Mutating an antibody Fv against an excinuclease ATPase subunit

The target is the excinuclease ATPase subunit from Gammaproteobacteria.

Target sequence: MNKLSLATAAALLAASAMQPALARDDKHLLPIQDVLDSADAQGKLGDDVKLHFSTQPQPAIAKTLGGDSSNAKTNAANKSDEEACRWAMLTALMKLQAKARTLGADAVVDIKSNYRNVPFESATEYECHAGAIMAGVSLRATYAKLK

Starting Fv, numbered sequentially along each chain: VH: DVQLQESGPSLVKPSQTLSLTCSVTGDSLAADILSWIRKFPGNRLEYMGYVELTGEKYYNPSLKSRISITRDTSKNQYYLDLNSVTTEDTATYYCANFFDSYWGQGTLVTVSA VL: DIVLTQSPATLSVTPGNSVSLSCRASQSVGDALHWYQQKSHESPRLLIKAANERASGIPSRFSGSGSGTDFTLSINSVETEDFGMYFCQQLQTSPYTFGGGTKLEIK

Backbone model:
């Protein structure tokens, strides 16, 4: 059995005593489809680059064109967390489509949440973090050409 | 790294439109939200407004319908137009990322006859 | 509009000493408050976001505390590079107003 040293116990107590209150950073798992079905997305997400989320059925791929991350933030002031998160997710997806176009990709595949490098894979939900000032979404994905 | 740089006239006559450009270099997708802020003589700061990548905008009500903030993503440029200026619009104008510490160097605009 | 009152207007300090700068809001802003530093002939630099989170690259001698209406920026062991203006900004309610500033100067 390992014993805790007095130095270890003292360090833990000192760290606890010095830790300030953290700003709000609420985790939300929200429906991907609410973003894709929004009126705002219809004007901003093109059909020229298909979006396929991790654990959804993936299309037949002719060639992969590399992986990437997409991080987006939006103003959370005067919005519900859910509304701010939808705008942040929309922005993150728009960034992926823009990069795909520059690479000649026609799809972004294996899309997953990746907040602080901790993946969250879901066919139906994305991860968003919201505070008083901002909401943020972090994605990882792969660019591809389809068969 | 992201760099922001304001450009435009340093002198504008009353009743004209003040037009400024913010150029973003280093990362073409870095500016999720681009803000305009101004600093008056006497160290008073005023948040003017922003535009998001999605096209969503916010304008300070004190500027009413005088302000327009727009962007051209193909040029990685953002624009400020302030109509019907008076000498009270004399200030140093900054563009900045809303959430990050990236501010432009600022440009002094004097409104004078 | 939410008024942010910063005090003192001027704070004289000998390098090596610690100081606290106050920002008081006319109504609650939760934790939606930023702190900026602006040295002469420079652009503002974000120090503290959301009341207490240090911005990237900001030395640990800077810290923020408070919530609601009363906020404090603390600088432990002031260095000569720290002299300049300090501003608070609220982002809870539009318009996103700034405080009038505190000038930190050498004693």
């Amino acid at each position: 059995m390992n014993k805790l040293s007095l130095a270890t116990a003292a360090a833990l107590l000192a760290a606890s005593a010095m830790q300030p209150a953290l700003a709000r950073d609420d985790k939300h798992l929200l429906p991907i489809q609410d973003v894709l079905d929004s009126a705002d997305a219809q004007g901003k997400l093109g059909d020229d680059v298909k979006l396929h989320f991790s654990t959804q059925p993936q299309p037949a791929i002719a060639k992969t064109l590399g992986g990437d991350s997409s991080n987006a933030k939006t103003n959370a002031a005067n919005k519900s967390d859910e509304e701010a998160c939808r705008w942040a997710m929309l922005t993150a997806l728009m960034k992926l489509q823009a990069k795909a176009r520059t690479l000649g990709a026609d799809a972004v595949v294996d899309i997953k949440s990746n907040y602080r490098n901790v993946p969250f894979e879901s066919a139906t939900e994305y991860e968003c973090h919201a505070g008083a000032i901002m909401a943020g979404v972090s994605l990882r994905a792969t660019y591809a050409k389809l068969k | 790294d992201v760099q922001l740089q304001e450009s435009g006239p340093s002198l504008v006559k009353p009743s004209q439109t003040l037009s400024l450009t913010c150029s973003v270099t280093g990362d073409s997708l870095a500016a999720d939200i681009l803000s305009w802020i101004r600093k008056f003589p006497g160290n008073r700061l005023e948040y003017m407004g922003y535009v998001e990548l999605t096209g969503e905008k916010y304008y300070n009500p004190s500027l009413k319908s005088r302000i327009s903030i727009t962007r051209d993503t193909s040029k990685n440029q953002y624009y400020l137009d302030l109509n019907s200026v008076t000498t009270e619009d004399t200030a140093t104008y900054y563009c900045a990322n809303f959430f990050d510490s990236y501010w432009g160097q600022g440009t002094l605009v004097t409104v004078s006859a | 509009d939410i008024v942010l009152t910063q005090s003192p207007a001027t704070l004289s300090v000998t390098p090596g000493n610690s100081v606290s700068l106050s920002c008081r809001a006319s109504q609650s802003v939760g934790d939606a408050l930023h702190w900026y530093q602006q040295k002469s002939h420079e652009s503002p630099r974000l120090l503290i976001k959301a009341a207490n989170e240090r911005a990237s690259g900001i030395p640990s001698r800077f810290s923020g505390s408070g919530s609601g209406t009363d906020f404090t920026l603390s600088i432990n062991s002031v260095e000569t590079e720290d002299f300049g203006m300090y501003f608070c900004q609220q982002l809870q309610t539009s318009p996103y107003t700034f405080g009038g500033g505190t000038k930190l100067e050498i004693k």

Nothing here was measured experimentally; the structures and the effects on binding are all computational predictions.

(1) With light Thr93→Ser, the predicted interface is about as good as that of the parent, meaning the best design so far, here the starting Fv. Thr93, in CDR-L3, has no stable contact with the target, and serine only grazes target Asn78. Heavy Phe99 gains packing against target Asn75, to little effect, and the mutation is not kept.

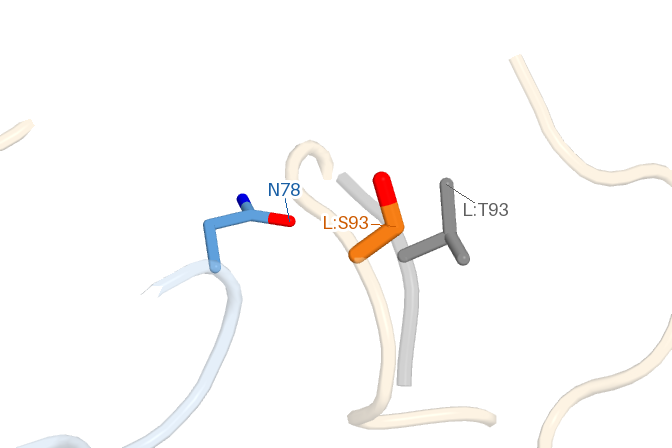
Light Thr93→Ser beside target Asn78, with the old side chain gray, the new one orange and the target blue. In every panel, a dashed line is a polar contact in that particular model; the description keeps to bonds found in a majority of the models.

(2) The short version for light Leu91→Ser: likely no change in predicted binding. This CDR-L3 leucine rests on target Ile133, whereas serine merely brushes Ile133 and Ala77. Light Asp31, Ala32 and Tyr96 lose packing, but light Ala50 now meets target Ile133 and the light Gln92 backbone hydrogen-bonds to target Asn78. The gains may offset the losses, and the parent stays.

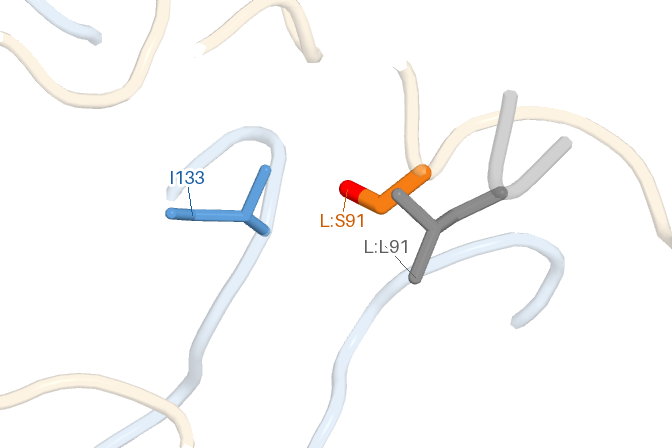
Light Leu91→Ser beside target Ile133.

(3) Introduce light Leu91→Phe and what you get is a predicted decline in binding. The ring packs against target Ile133 as leucine does, and the light Gln92 backbone again reaches target Asn78. However, light Asp31 loses its packing with target Ala23, and light Tyr96 with target Ala77. Since serine is tolerated, this site may accommodate extra bulk less easily than a gap.

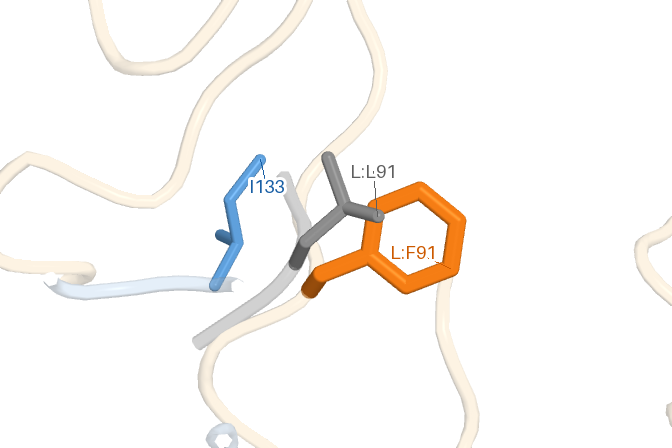
Light Leu91→Phe beside target Ile133.

(4) Carrying light Leu91→Ile/light Ser94→His, the modelled complex appears less stable than the parent. In the parent, Leu91 lies against target Ile133 and Ser94 just reaches target Asn78. The mutant cannot be placed reliably on the target, so contacts cannot explain the decline or assign it to either mutation. Both are dropped.

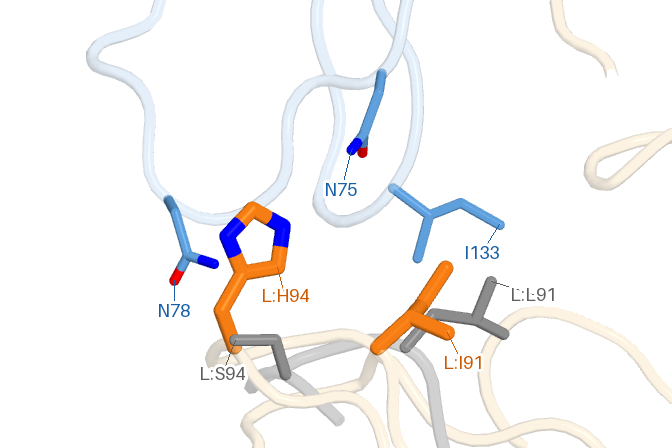
Light Leu91→Ile/light Ser94→His with target Asn75, Asn78 and Ile133.

(5) Heavy Leu53→Phe/light Gln92→Arg is expected to leave the Fv binding more tightly. Leu53, in CDR-H2, sits on a target helix at Thr91 and Lys95; phenylalanine keeps those contacts and extends to Met94. Light residue 92 remains peripheral, skimming target Ala77 and Asn78 instead of Ala77 and Ala132. An aromatic ring against methionine is a plausible source of the gain, though neither mutation is tested alone. This mutant becomes the parent.

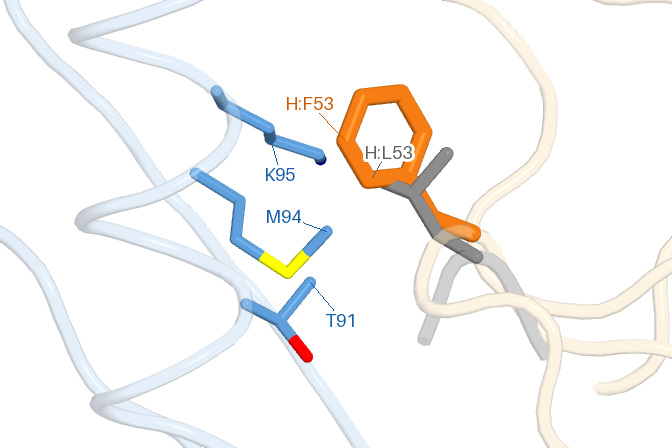
Heavy Leu53→Phe with target Thr91, Met94 and Lys95.

(6) With heavy Glu56→Leu, the predicted interface is better than the parent's. In the parent, this CDR-H2 glutamate forms a salt bridge with target Lys44 and leans on target Trp87. Leucine gives up the salt bridge but stays on the tryptophan, and heavy Glu52 gains packing against target Thr74. Presumably a nonpolar neighbour suits the indole better than a carboxylate, which is costly to desolvate. Leu56 is carried forward.

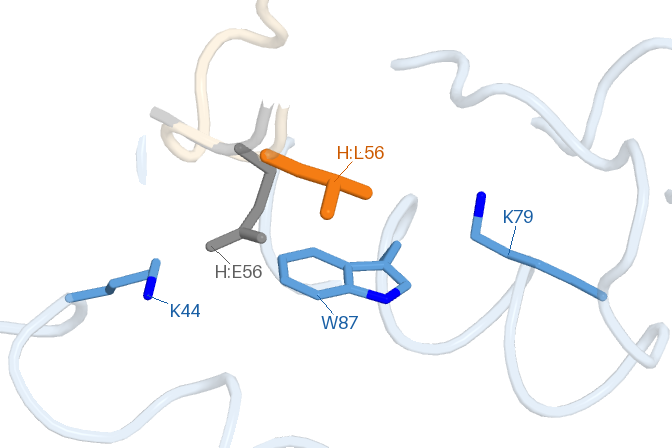
Heavy Glu56→Leu with target Lys44, Lys79 and Trp87.

(7) In short, for heavy Phe53→Tyr/light Asn52→Tyr: no change in predicted binding. Heavy Tyr53 covers target Thr91, Met94 and Lys95 just as phenylalanine does, with no evident role for its hydroxyl. In CDR-L2, light residue 52 exchanges a hydrogen bond to the target Ala21 backbone for packing against that residue. The trade looks even, and neither mutation is kept.

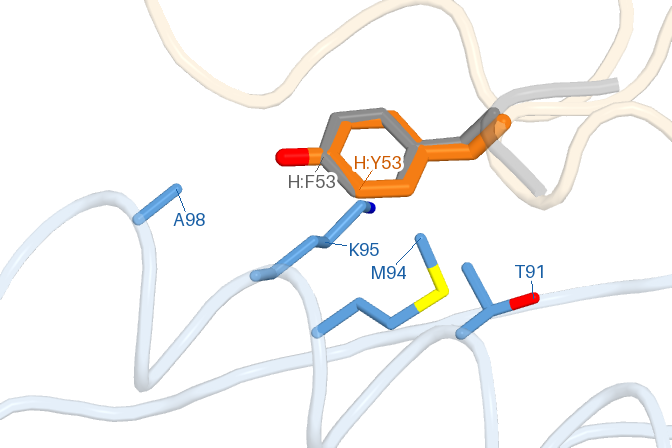
Heavy Phe53→Tyr with target Thr91, Met94, Lys95 and Ala98.

(8) Introduce heavy Asp32→Glu/heavy Thr54→Asp and predicted binding falls steeply. Asp32, in CDR-H1, hydrogen-bonds to the target Lys73 backbone and pairs with target Lys95. The longer glutamate loses these interactions and hardly reaches Lys73, although the heavy Leu29 backbone picks up Lys95. Thr54 nestles among target Lys44, Trp87, Leu90, Thr91 and Met94; aspartate retains Trp87 and Met94 and hydrogen-bonds to Thr91. Both the lost salt bridge and a charge on a largely nonpolar patch could contribute, and the mutant is discarded.

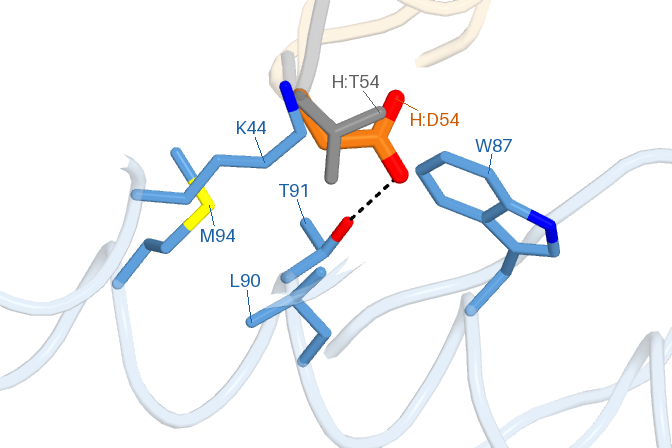
Heavy Thr54→Asp with target Lys44, Trp87, Leu90, Thr91 and Met94.

(9) Carrying heavy Glu52→Val/light Leu33→Val, the modelled complex appears far less stable than the parent. Glu52, in CDR-H2, both hydrogen-bonds to and packs against target Thr74, while the short, nonpolar valine holds no lasting contact. Light residue 33, in CDR-L1, goes from no steady contact to a faint one with target Ile133. Heavy Thr54 also loses target Leu90, and heavy Asp32 gains target Ala72. Losing the hold on Thr74 is the likelier cause, but the light mutation may share the blame.

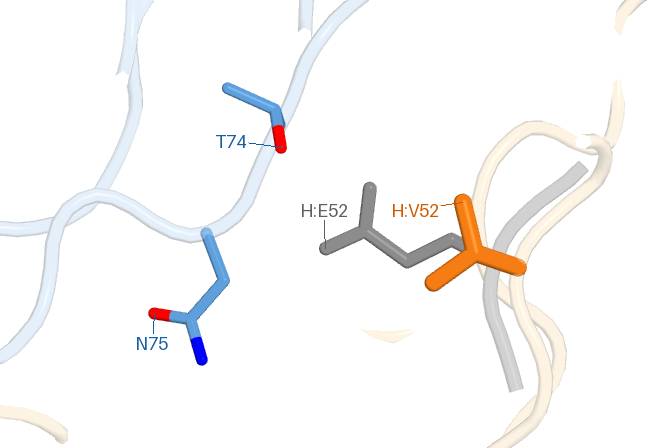
Heavy Glu52→Val with target Thr74 and Asn75.

(10) Heavy Thr54→Asn is expected to leave the Fv binding just as tightly. Asparagine gives up threonine's packing with target Lys44, Leu90 and Met94, stays on Trp87 and hydrogen-bonds to Thr91. Heavy Asp32 meanwhile settles against target Ala72 and Lys73, which may help compensate. A neutral polar residue is thus tolerated, though that does not tell us what aspartate alone would do. The parent keeps threonine.

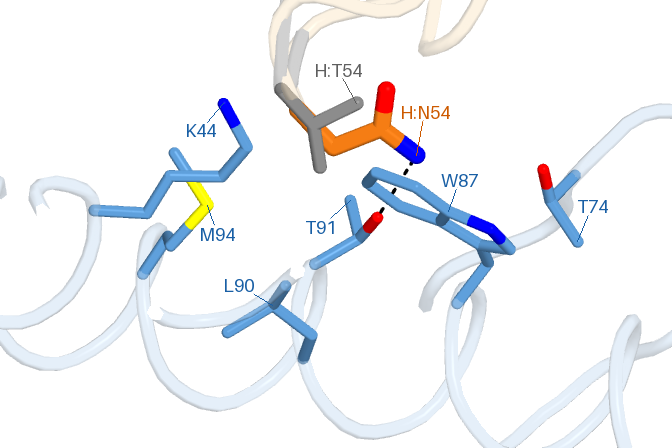
Heavy Thr54→Asn with target Lys44, Thr74, Trp87, Leu90, Thr91 and Met94.

(11) With heavy Ile33→Met, the computed interface is about equal to the parent's. This CDR-H1 isoleucine touches target Thr74 and Asn75; methionine keeps only Asn75, and heavy Phe99 slips off target Ile133. The contacts do not explain why these losses cost so little. Isoleucine stays.

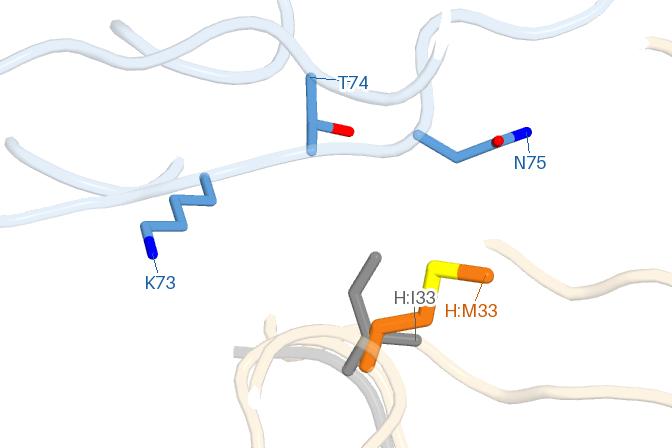
Heavy Ile33→Met with target Lys73, Thr74 and Asn75.

(12) The short version for heavy Glu52→Thr/light Glu53→Ile: weaker predicted binding. Threonine, like valine, loses the glutamate's hydrogen bond and packing with target Thr74. Light residue 53, in CDR-L2, only grazes target Ala23 before and after. Both replacements of heavy Glu52 come with a second mutation, but together they suggest that this position needs reach as well as polarity. The parent is unchanged.

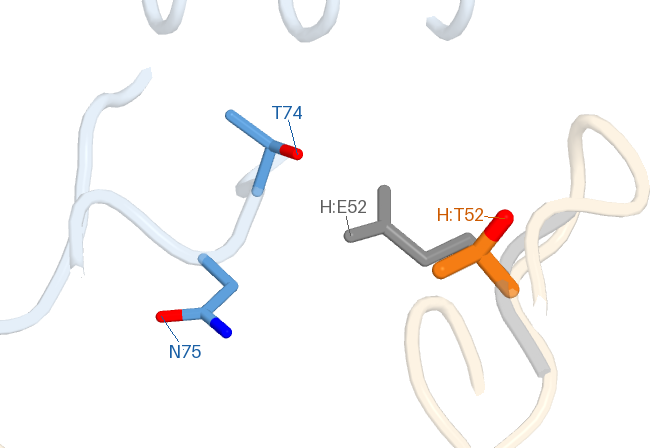
Heavy Glu52→Thr with target Thr74 and Asn75.

(13) Introduce heavy Phe99→Leu/light Ala32→Arg and you get a large predicted loss of binding. Phe99, in CDR-H3, spans target Lys73, Thr74, Ile133 and Met134, whereas leucine reaches only Lys73 and Met134. In CDR-L1, arginine keeps alanine's contact with target Ile133 and adds packing and a backbone hydrogen bond at target Ala132, but brings its positive charge near target Arg24. Light Asn52 also loses its bond to target Ala21. Reduced packing, repulsion or both may be responsible, and the pair is dropped.

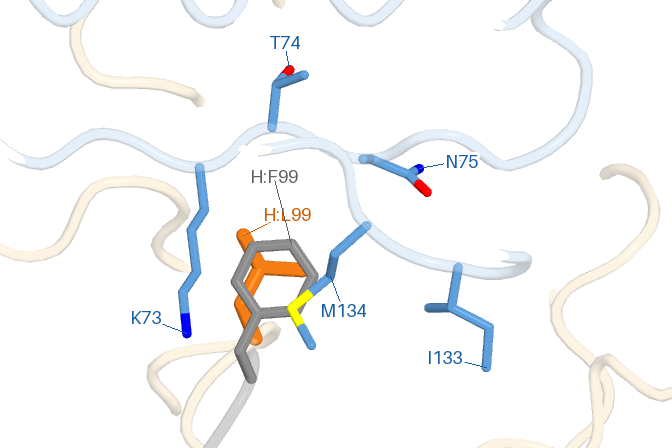
Heavy Phe99→Leu with target Lys73, Thr74, Asn75, Ile133 and Met134.

(14) Carrying light Thr93→Asn, the modelled complex appears as stable as the parent. Where threonine has no steady partner, asparagine hydrogen-bonds to target Asn78, as does the neighbouring light Ser94 backbone. Such bonds at the rim probably just replace bonds to water, and the mutation is not kept.

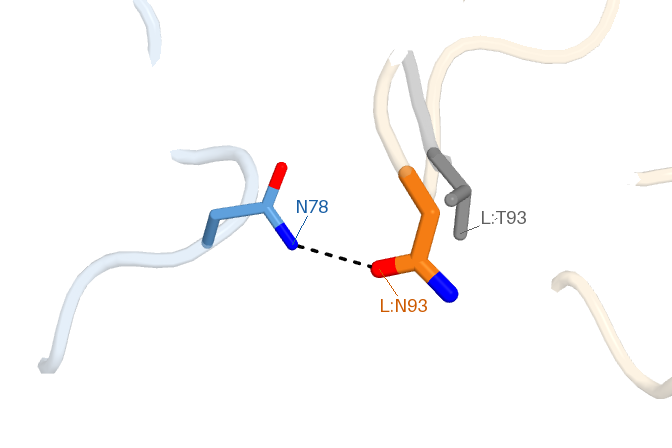
Light Thr93→Asn beside target Asn78.

(15) Heavy Tyr50→Trp/heavy Phe53→Tyr is predicted to leave the Fv binding about as tightly as before. In CDR-H2, Trp50 still packs against target Asn75 but lacks tyrosine's hydrogen bond to it. Tyr53 again preserves the contacts with target Thr91, Met94 and Lys95. Aromatic packing may matter more here than the hydroxyl groups. The parent stays.

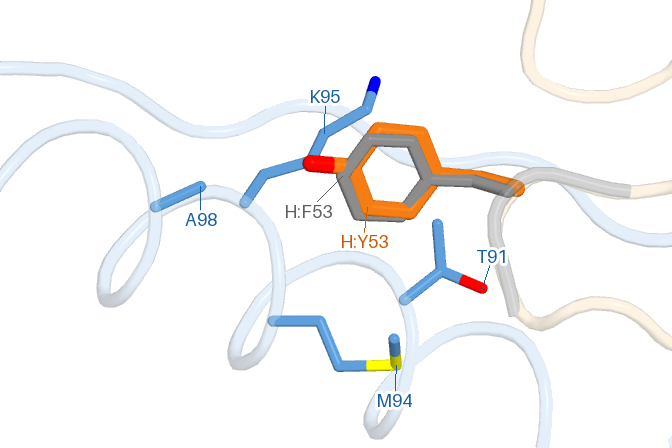
Heavy Phe53→Tyr with target Thr91, Met94, Lys95 and Ala98.

(16) With light Ser94→Leu, the predicted interface is better than the parent's. Serine scarcely reaches target Asn78, while leucine lies against both Ala77 and Asn78 and hydrogen-bonds to Asn78 through its backbone. That backbone bond also appears in mutant 14 without benefit, so the added packing against this target loop is the likelier source of the gain. Leu94 is kept.

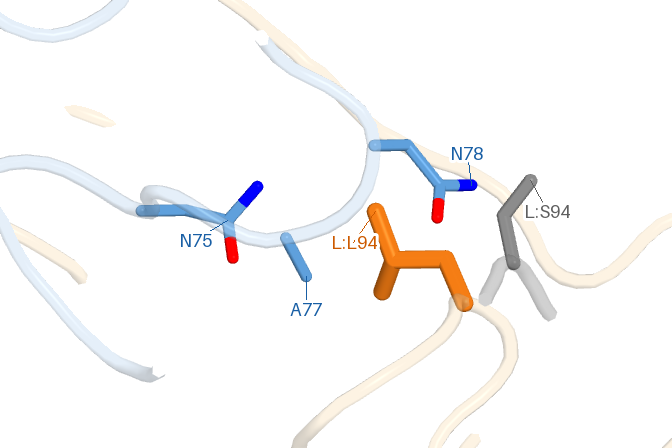
Light Ser94→Leu with target Asn75, Ala77 and Asn78.

The best design overall is mutant 16, which carries heavy Leu53→Phe/heavy Glu56→Leu/light Gln92→Arg/light Ser94→Leu. It is predicted to bind far better than the starting Fv, and its interface is modelled with confidence.

Final sequence: VH: DVQLQESGPSLVKPSQTLSLTCSVTGDSLAADILSWIRKFPGNRLEYMGYVEFTGLKYYNPSLKSRISITRDTSKNQYYLDLNSVTTEDTATYYCANFFDSYWGQGTLVTVSA VL: DIVLTQSPATLSVTPGNSVSLSCRASQSVGDALHWYQQKSHESPRLLIKAANERASGIPSRFSGSGSGTDFTLSINSVETEDFGMYFCQQLRTLPYTFGGGTKLEIK

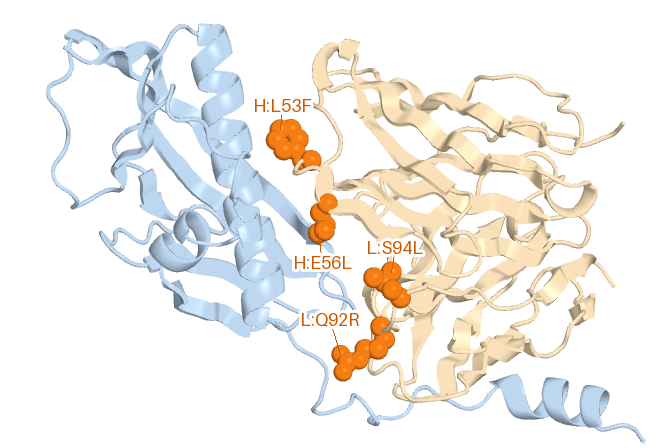
The whole final complex, with the target pale blue, the Fv pale orange and the side chains that differ from the start as orange spheres.

Against this target, the predictions favor nonpolar packing added around an intact polar core. On the target helix from Trp87 to Lys95, they favor an aromatic ring at heavy 53, either Phe or Tyr, a small neutral residue such as Thr or Asn at heavy 54, and leucine at heavy 56. At the target's Ala77–Asn78 loop they favor leucine at light 94, whereas extra hydrogen bonds alone bring no clear gain.

In the core, the best model keeps heavy Asp32 on target Lys73 and Lys95, heavy Asp100 on target Lys73, and heavy Glu52 on target Thr74. Aromatic residues at heavy 50 and light 96 meet target Asn75, and heavy Phe99 bridges that target strand to Ile133 and Met134. The predictions argue against phenylalanine at light 91. On the weaker evidence of paired mutations, they also discourage lengthening heavy Asp32, shortening heavy Glu52, shrinking heavy Phe99, placing an acid at heavy 54, or putting a positive charge at light 32 near target Arg24.